Scientist: A histidine juts from a helix at the binding site of this ACT domain-containing protein from Rhizobium ruizarguesonis.

The target sequence is: MVGVILKRQHGEYAIAQLPVLSPIPSWCDGDGFVSVSRGADELSVICLKNRVPARVTSEGDWACFKLEGPISPNESGSIHSIVGQVAENGIEVFVVSTFGGEYIFVRNRDAAASIDCLMAAGHHVT

The starting minibinder, 64 residues long, is: MTLEELRAQALRVARRFAEEGGAPLEARVRVDPEARTATVEGRVGDLRLTVTANDNNTTLRVVR

How do they meet?

Colleague: That histidine, target His80, faces the binder's first helix, while the binder's last strand pairs with the target strand from Val93 to Ser97. All structures and shifts in binding here are a model's predictions, not measurements.

Scientist: Take T58S/T59L first. Binder Thr58 shares a backbone hydrogen bond with target Ser97, and Thr59 grazes target Phe94, Val95 and Val96.

Colleague: Predicted affinity decreases, so the start remains the working design. The variant has no reliable pose. Threonine favors strands, so losing two may loosen the pairing edge.

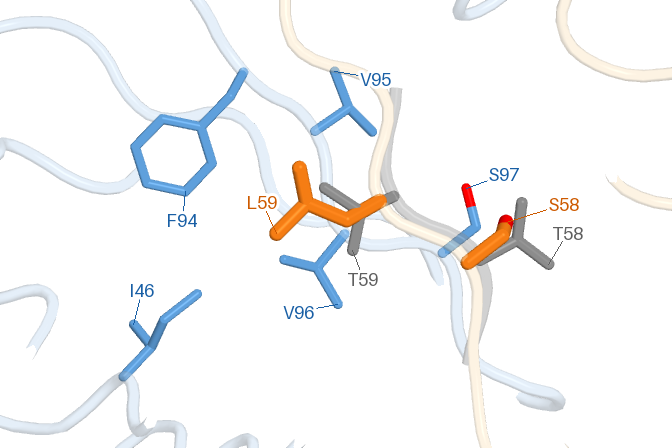
T58S/T59L by target Phe94 to Ser97, with old side chains gray, new ones orange and target residues blue. Each close-up shows one of several predicted models, with close polar atoms joined by dashes; the text follows the consensus of the predictions, so the two can differ.

Scientist: What about F17I/N57D? Binder Phe17 rests on target His80, Val83 and Gly84, while Asn57 hydrogen-bonds to target Ser35 and touches Val96.

Colleague: The pair is predicted to be damaging and is dropped. The model cannot place it confidently. Isoleucine may cover less of the helix, and aspartate lacks the amide's hydrogen-bond donor; either could matter.

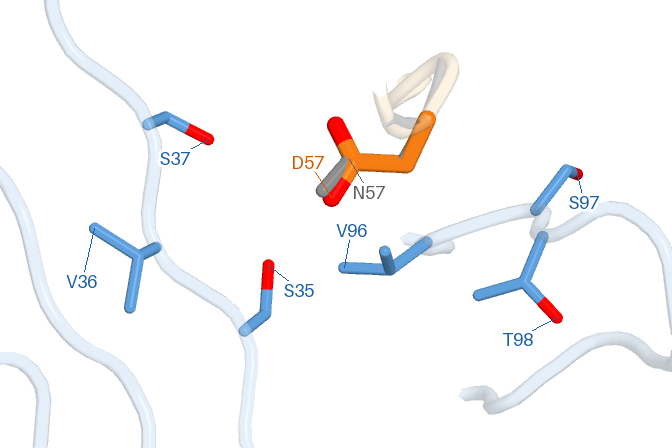
N57D laid onto the earlier design's pose, near target Ser35, Ser37 and Val96.

Scientist: T37E/N57T changes that asparagine again, along with binder Thr37, which brushes target Arg38 and Gly39.

Colleague: By the model, this variant is less likely to bind, and the start stays. Its placement is uncertain. Threonine may not reach target Ser35, though the added charge could also be responsible.

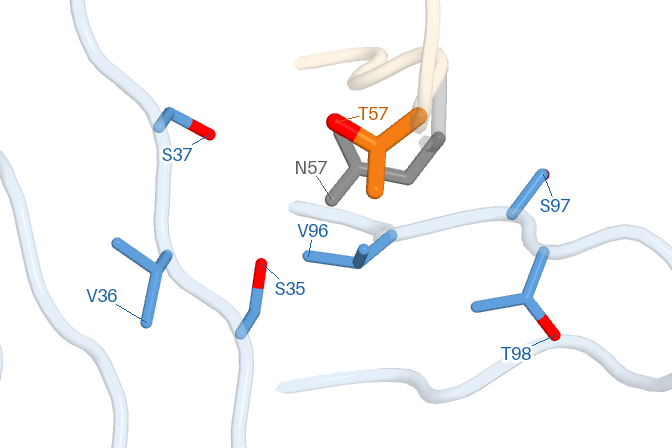
N57T beside target Ser35, Ser37 and Val96.

Scientist: And D32E/N54T? Binder Asp32 just reaches target Ala40, and Asn54 skims target Ser37.

Colleague: Predicted affinity increases, making this the working design. Glu32 still only grazes Ala40, and Thr54 has no lasting contact. Elsewhere, binder Asn57 gains a hydrogen bond to target Ser37, and binder Ala35 meets Ala40. Binder Glu20 trades packing on target His80 for a bond to the Ile79 backbone. The benefit may be indirect, perhaps from threonine steadying its strand, but neither substitution is isolated.

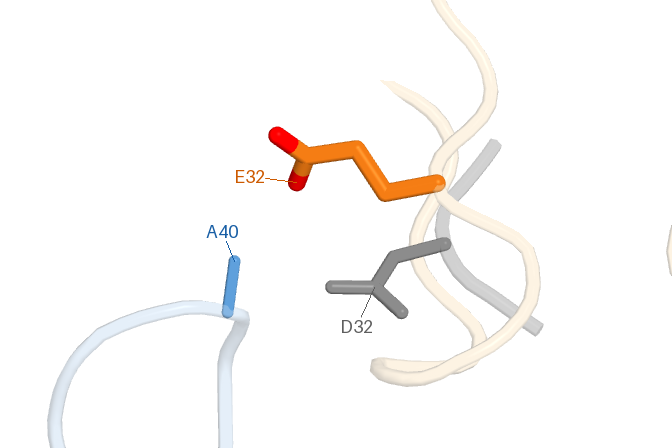
D32E next to target Ala40.

Scientist: Consider R61H/R64V. Binder Arg61 forms a salt bridge with target Glu92 and lies on Phe94, though near the like-charged Arg107. Binder Arg64 touches target Glu88 and hydrogen-bonds to its backbone.

Colleague: The model expects lower affinity, so both arginines stay. No dependable pose emerges. Histidine is shorter and mostly neutral, so probably forfeits the salt bridge, and valine's side chain cannot hydrogen-bond.

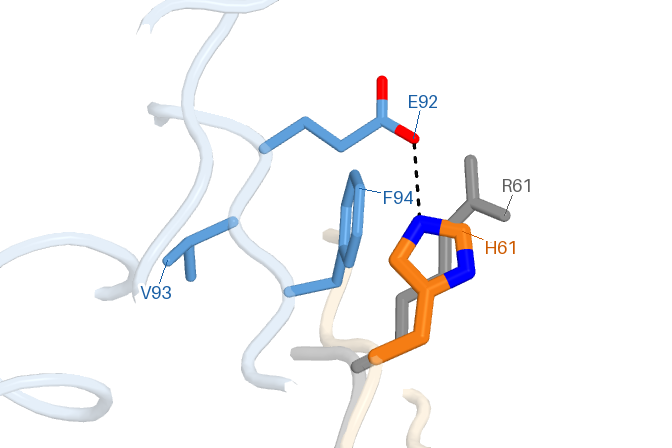
R61H by target Glu92, Val93 and Phe94.

Scientist: How does E32N/R61Q fare, changing the same arginine and the binder glutamate that grazes target Ala40?

Colleague: It is predicted to be damaging and is set aside. Its contacts cannot be read reliably. Glutamine is polar but uncharged, so a lost salt bridge is one plausible cause.

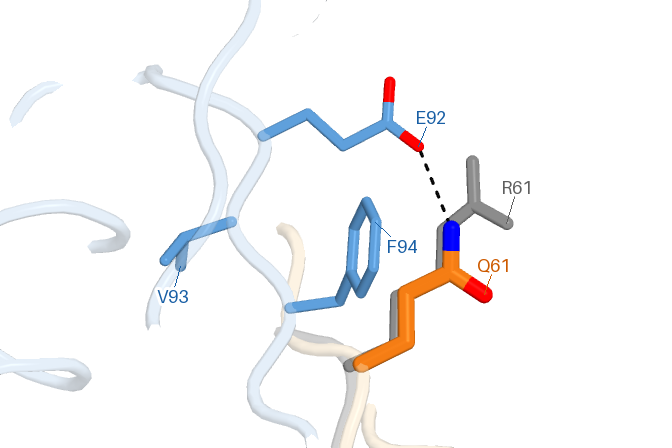
R61Q by target Glu92, Val93 and Phe94.

Scientist: Next is L47W/R64I. Binder Leu47 sits against target Ala87 and Glu88, and binder Arg64 bonds to that glutamate's backbone.

Colleague: Predicted affinity decreases sharply, and neither substitution is kept. The model finds no convincing arrangement. Tryptophan may be too bulky against the target helix, while isoleucine gives up the hydrogen bond.

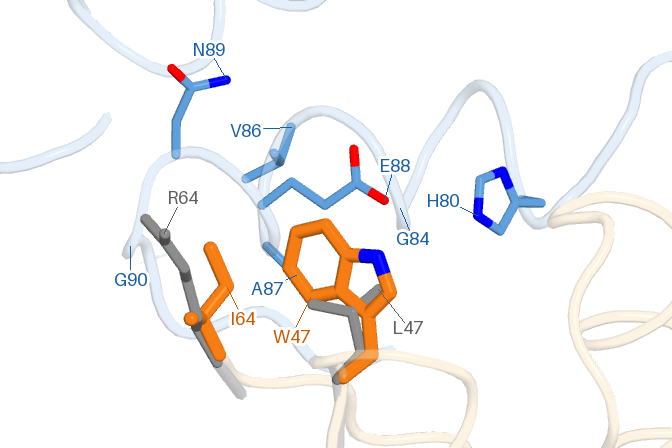
L47W/R64I laid onto the earlier design's pose, near target Gly84, Ala87 and Glu88.

Scientist: What of E32R/R61K? It reverses the binder's charge beside target Ala40 and swaps the arginine bridging to target Glu92 for lysine.

Colleague: Binding becomes less likely, by the model, so the working design stands. The pose is unresolved. Charge alone may not suffice at binder position 61, where arginine's flat end could suit target Phe94, but the reversal at 32 clouds that reading.

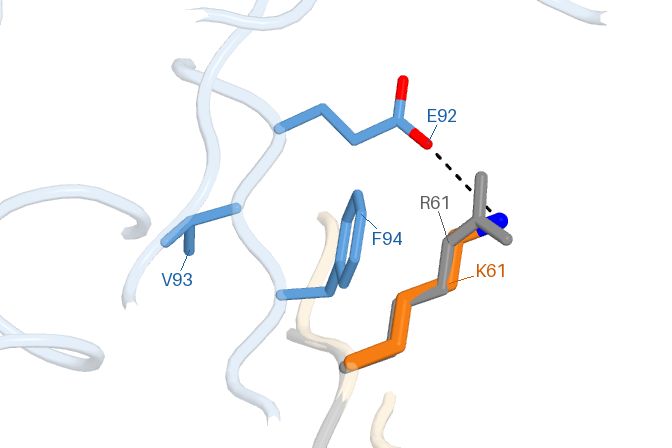
R61K by target Glu92, Val93 and Phe94.

Scientist: And E20A/A35S? Binder Glu20 hydrogen-bonds to target Ser78 and the backbone of Ile79 and His80. Binder Ala35 lies against target Gly39 and Ala40.

Colleague: This is predicted to be very damaging and is discarded. Without a trustworthy pose, I can only infer that losing a polar group near the start of the target helix hurts, or that serine suits the loop contact poorly.

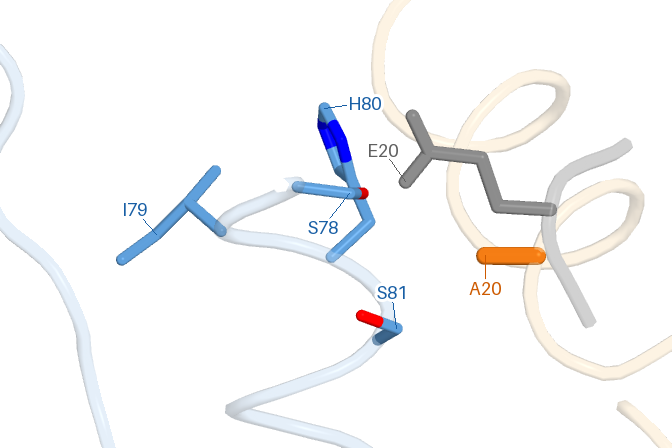
E20A near target Ser78, Ile79, His80 and Ser81.

Scientist: In T37S/T52L, binder Thr37 lightly touches target Arg38 and Gly39, while Thr52 has no regular partner on the target. What happens?

Colleague: The pair is predicted to be advantageous and is carried forward. Leu52 now covers target Gly39, while binder Ser37 only skims that loop. Binder Arg16, Glu32 and Leu60 gain contacts with target His80, Ala40 and Val83 respectively, though binder Glu20 loses its backbone bonds and its packing on target Ser78. Leucine plausibly fills space over the glycine, but the serine may contribute.

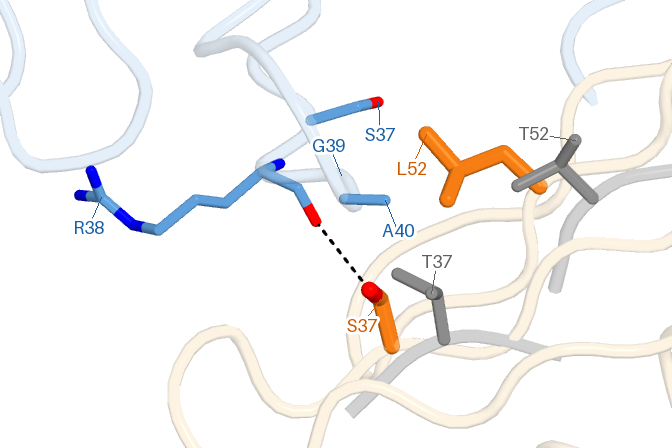
T37S/T52L beside target Ser37, Arg38, Gly39 and Ala40.

Scientist: F17Y adds a hydroxyl to the binder ring lying on target Val83 and Gly84.

Colleague: Predicted affinity falls steeply, so phenylalanine stays. Tyrosine touches both residues and target His80 too, so the contacts don't explain it. Perhaps the hydroxyl is buried without a hydrogen-bond partner.

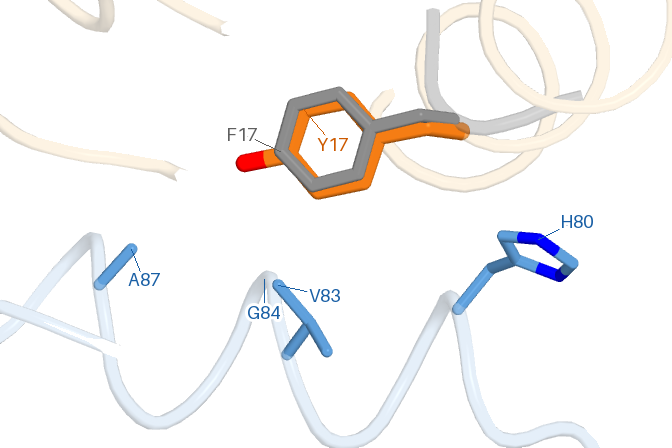
F17Y against target His80, Val83, Gly84 and Ala87.

Scientist: How about E20D/R30H? Binder Glu20 now only brushes target Ser78, His80 and Ser81, and binder Arg30 forms a salt bridge with target Asp41.

Colleague: It is predicted to be tolerated, with little change, and is not adopted. Asp20 hydrogen-bonds to Ser78 and touches Ser81, but His30 loses the bridge, and binder Leu60 leaves target Val83. Gains and losses may cancel.

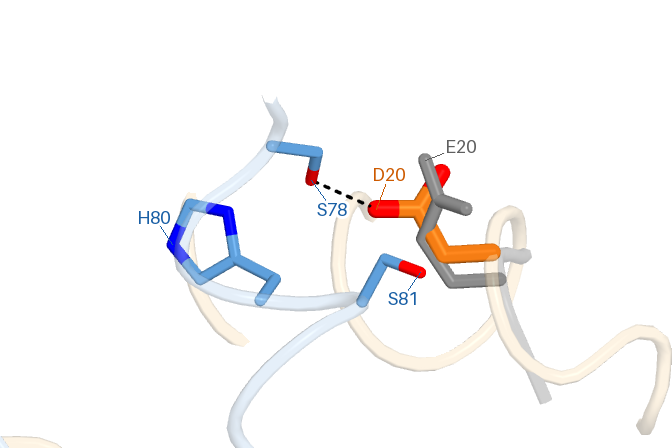
E20D near target Ser78, His80 and Ser81.

Scientist: R64P replaces the binder's terminal arginine, which hydrogen-bonds to the backbone of target Glu88.

Colleague: The variant is more likely to bind, by the model, and becomes the working design. Pro64 nestles against target Ala87, Gly90, Ile91 and Glu92, although binder Leu60 loses target Val83. A compact, rigid ring seems to suit the turn after the target helix better than a long, flexible chain.

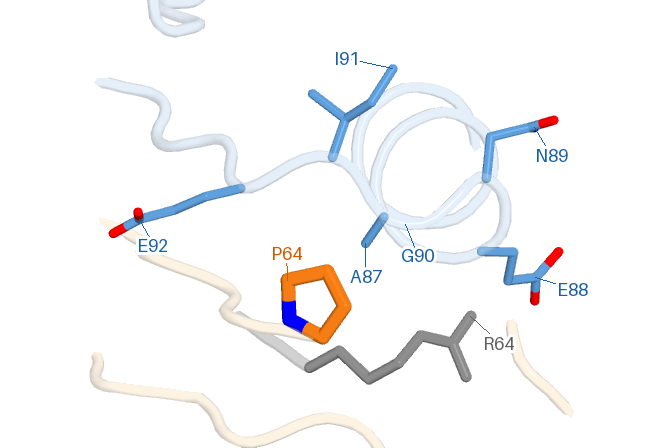
R64P by target Ala87, Gly90, Ile91 and Glu92.

Scientist: And E32S/D46R? Binder Glu32 rests on target Ala40, while binder Asp46 sits in a loop with no persistent target contact.

Colleague: Predicted affinity increases, and both are kept. Ser32 still meets Ala40 and Arg46 finds no steady partner, so the contacts offer no explanation. A less negative binder might better suit a site bearing target Asp41, Glu88 and Glu92.

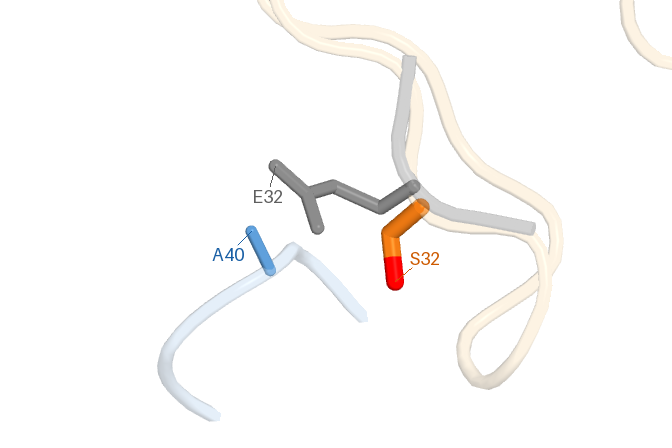
E32S next to target Ala40.

Scientist: With R16L/E20H, binder Arg16 starts against target His80, and Glu20 is loosely near target Ser78, His80 and Ser81.

Colleague: Predicted affinity is about level, so the working design is unchanged. Leu16 keeps the His80 contact. His20 hydrogen-bonds to target Ser81 and Glu88 and touches Gly84. Binder Leu60 regains target Val83, while binder Phe17 loses His80. The new hydrogen bonds may do little more than replace bonds to water.

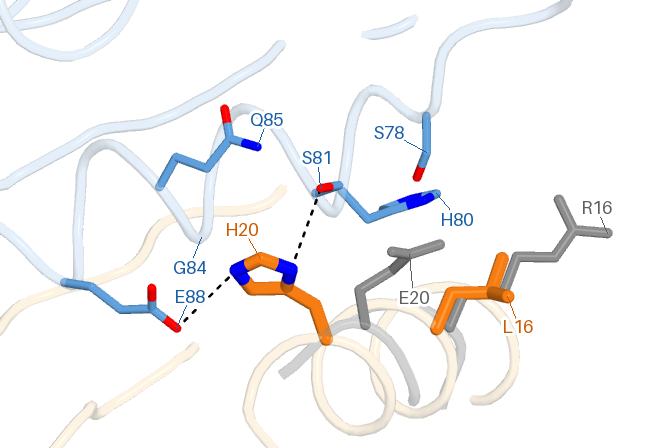
R16L/E20H near target His80, Ser81, Gly84 and Glu88.

Scientist: What does A35Y/L47V do? Binder Ala35 contacts target Arg38 and Gly39, and Leu47 contacts target Ala87.

Colleague: It is predicted to be highly damaging and is left behind. Tyr35 reaches target Val20, Leu21 and Arg38, but Val47 loses steady contact. Binder Phe17 leaves target His80, and binder Ser37 and Asn57 lose hydrogen bonds to the backbone of target Arg38 and Val36. Valine may be too short, or tyrosine may push the binder out of position.

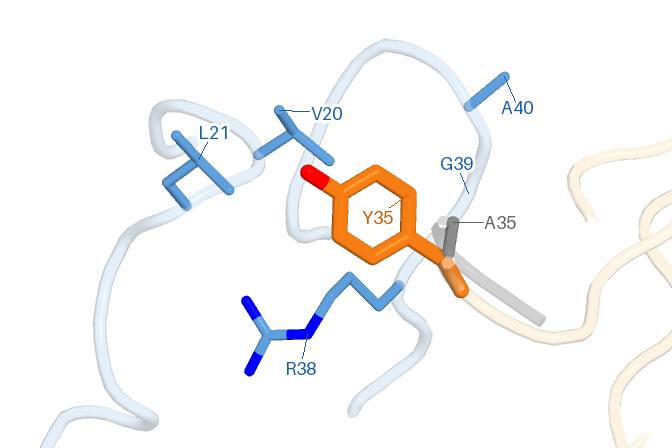
A35Y among target Val20, Leu21, Arg38 and Gly39.

Scientist: L52F changes the binder leucine lying over target Gly39.

Colleague: Modelled affinity decreases, so leucine remains. Phe52 touches target Ser37 as well as Gly39, but those same two bonds to the target backbone disappear, as does binder Ala35's contact with target Arg38. The larger ring probably props the neighboring surfaces apart.

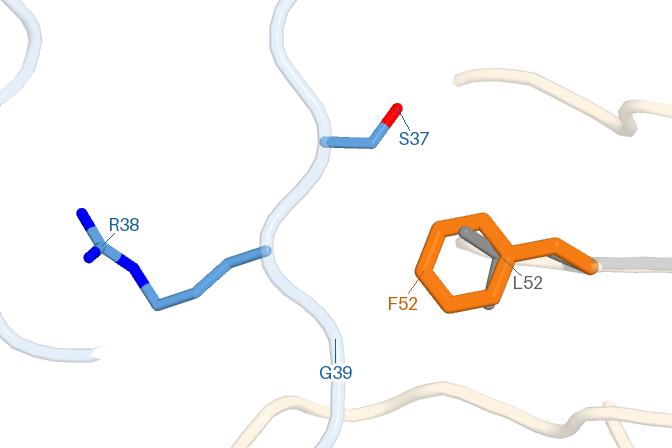
L52F over target Ser37, Arg38 and Gly39.

Scientist: And E34Y/L52A? Binder Glu34 has no stable target contact, and Leu52 again starts on target Gly39.

Colleague: The model rates it less likely to bind, and it is not retained. Tyr34 meets target Leu21 and Arg38, and binder Leu60 meets target Val83. However, Ala52 loses Gly39, and binder Asn57 loses its bond to target Val36. Alanine may leave a gap, though the tyrosine could share the blame.

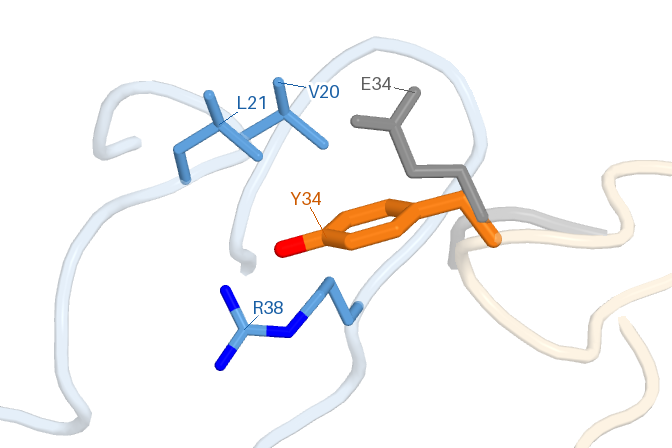
E34Y near target Val20, Leu21 and Arg38.

Scientist: What about L60F/P64S? Binder Leu60 lies against target Val95 and pairs with its backbone, and Pro64 rests on target Gly90, Ile91 and Glu92.

Colleague: Predicted affinity decreases greatly, so neither is taken up. Phe60 keeps the backbone bond and touches target Ile79, Val83 and Val95, and binder Leu47 gains target Glu88. Ser64 merely grazes target Ala87 and Gly90. Losing proline's fit may be costly, or phenylalanine may crowd the interface.

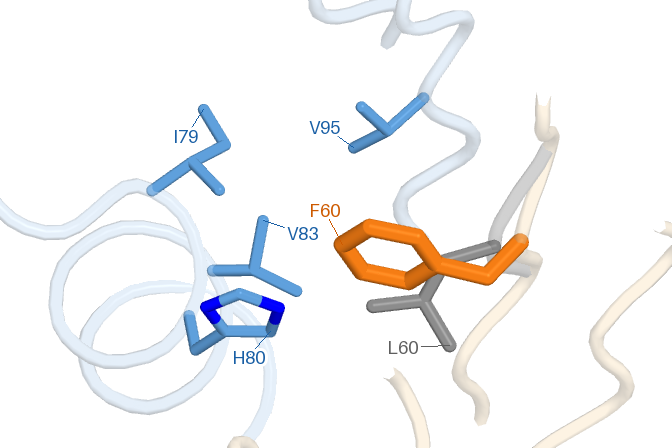
L60F among target Ile79, His80, Val83 and Val95.

Scientist: Which design comes out best overall?

Colleague: The one carrying D32S/T37S/D46R/T52L/N54T/R64P. Its predicted affinity is far above the start's, and its interface is modelled with confidence.

Its sequence is: MTLEELRAQALRVARRFAEEGGAPLEARVRVSPEARSATVEGRVGRLRLTVLATDNNTTLRVVP

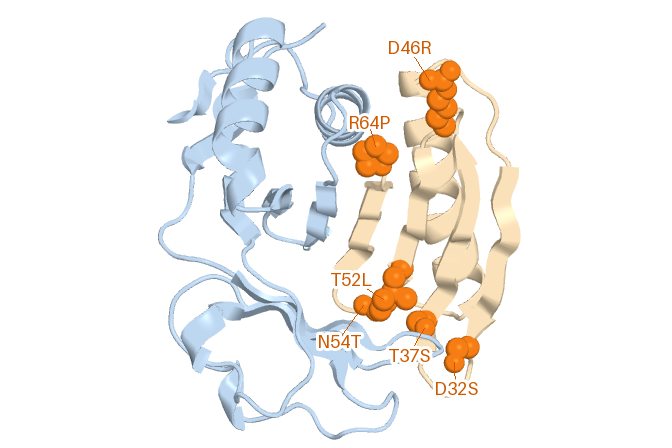
The final complex, with the target pale blue, the binder pale orange and side chains that differ from the start as orange spheres.

Scientist: So what does this target want from a binder?

Colleague: The predictions favor a paired strand, with binder Thr58, Leu60 and Val62 bonding backbone to backbone with target Ser97, Val95 and Val93. Along it, they favor asparagine at 57 for hydrogen bonds to target Ser35, Val36 and Ser37, and arginine at 61 for salt bridges to target Glu59 and Glu92, although those two positions change only in pairs with others.

The clearest preferences come from single substitutions: phenylalanine at binder position 17 against the target helix, medium-sized leucine at 52 over target Gly39, and proline at 64 against the turn at target Gly90. Paired changes more tentatively support leucine at binder position 47, a small alanine at 35 and a polar side chain at 20.

The predictions argue against a hydroxyl on the ring at 17 and against aromatic bulk at 52, and possibly at 35, 47 and 60. A larger side chain can touch more of this target while costing the hydrogen bonds and close fit around it.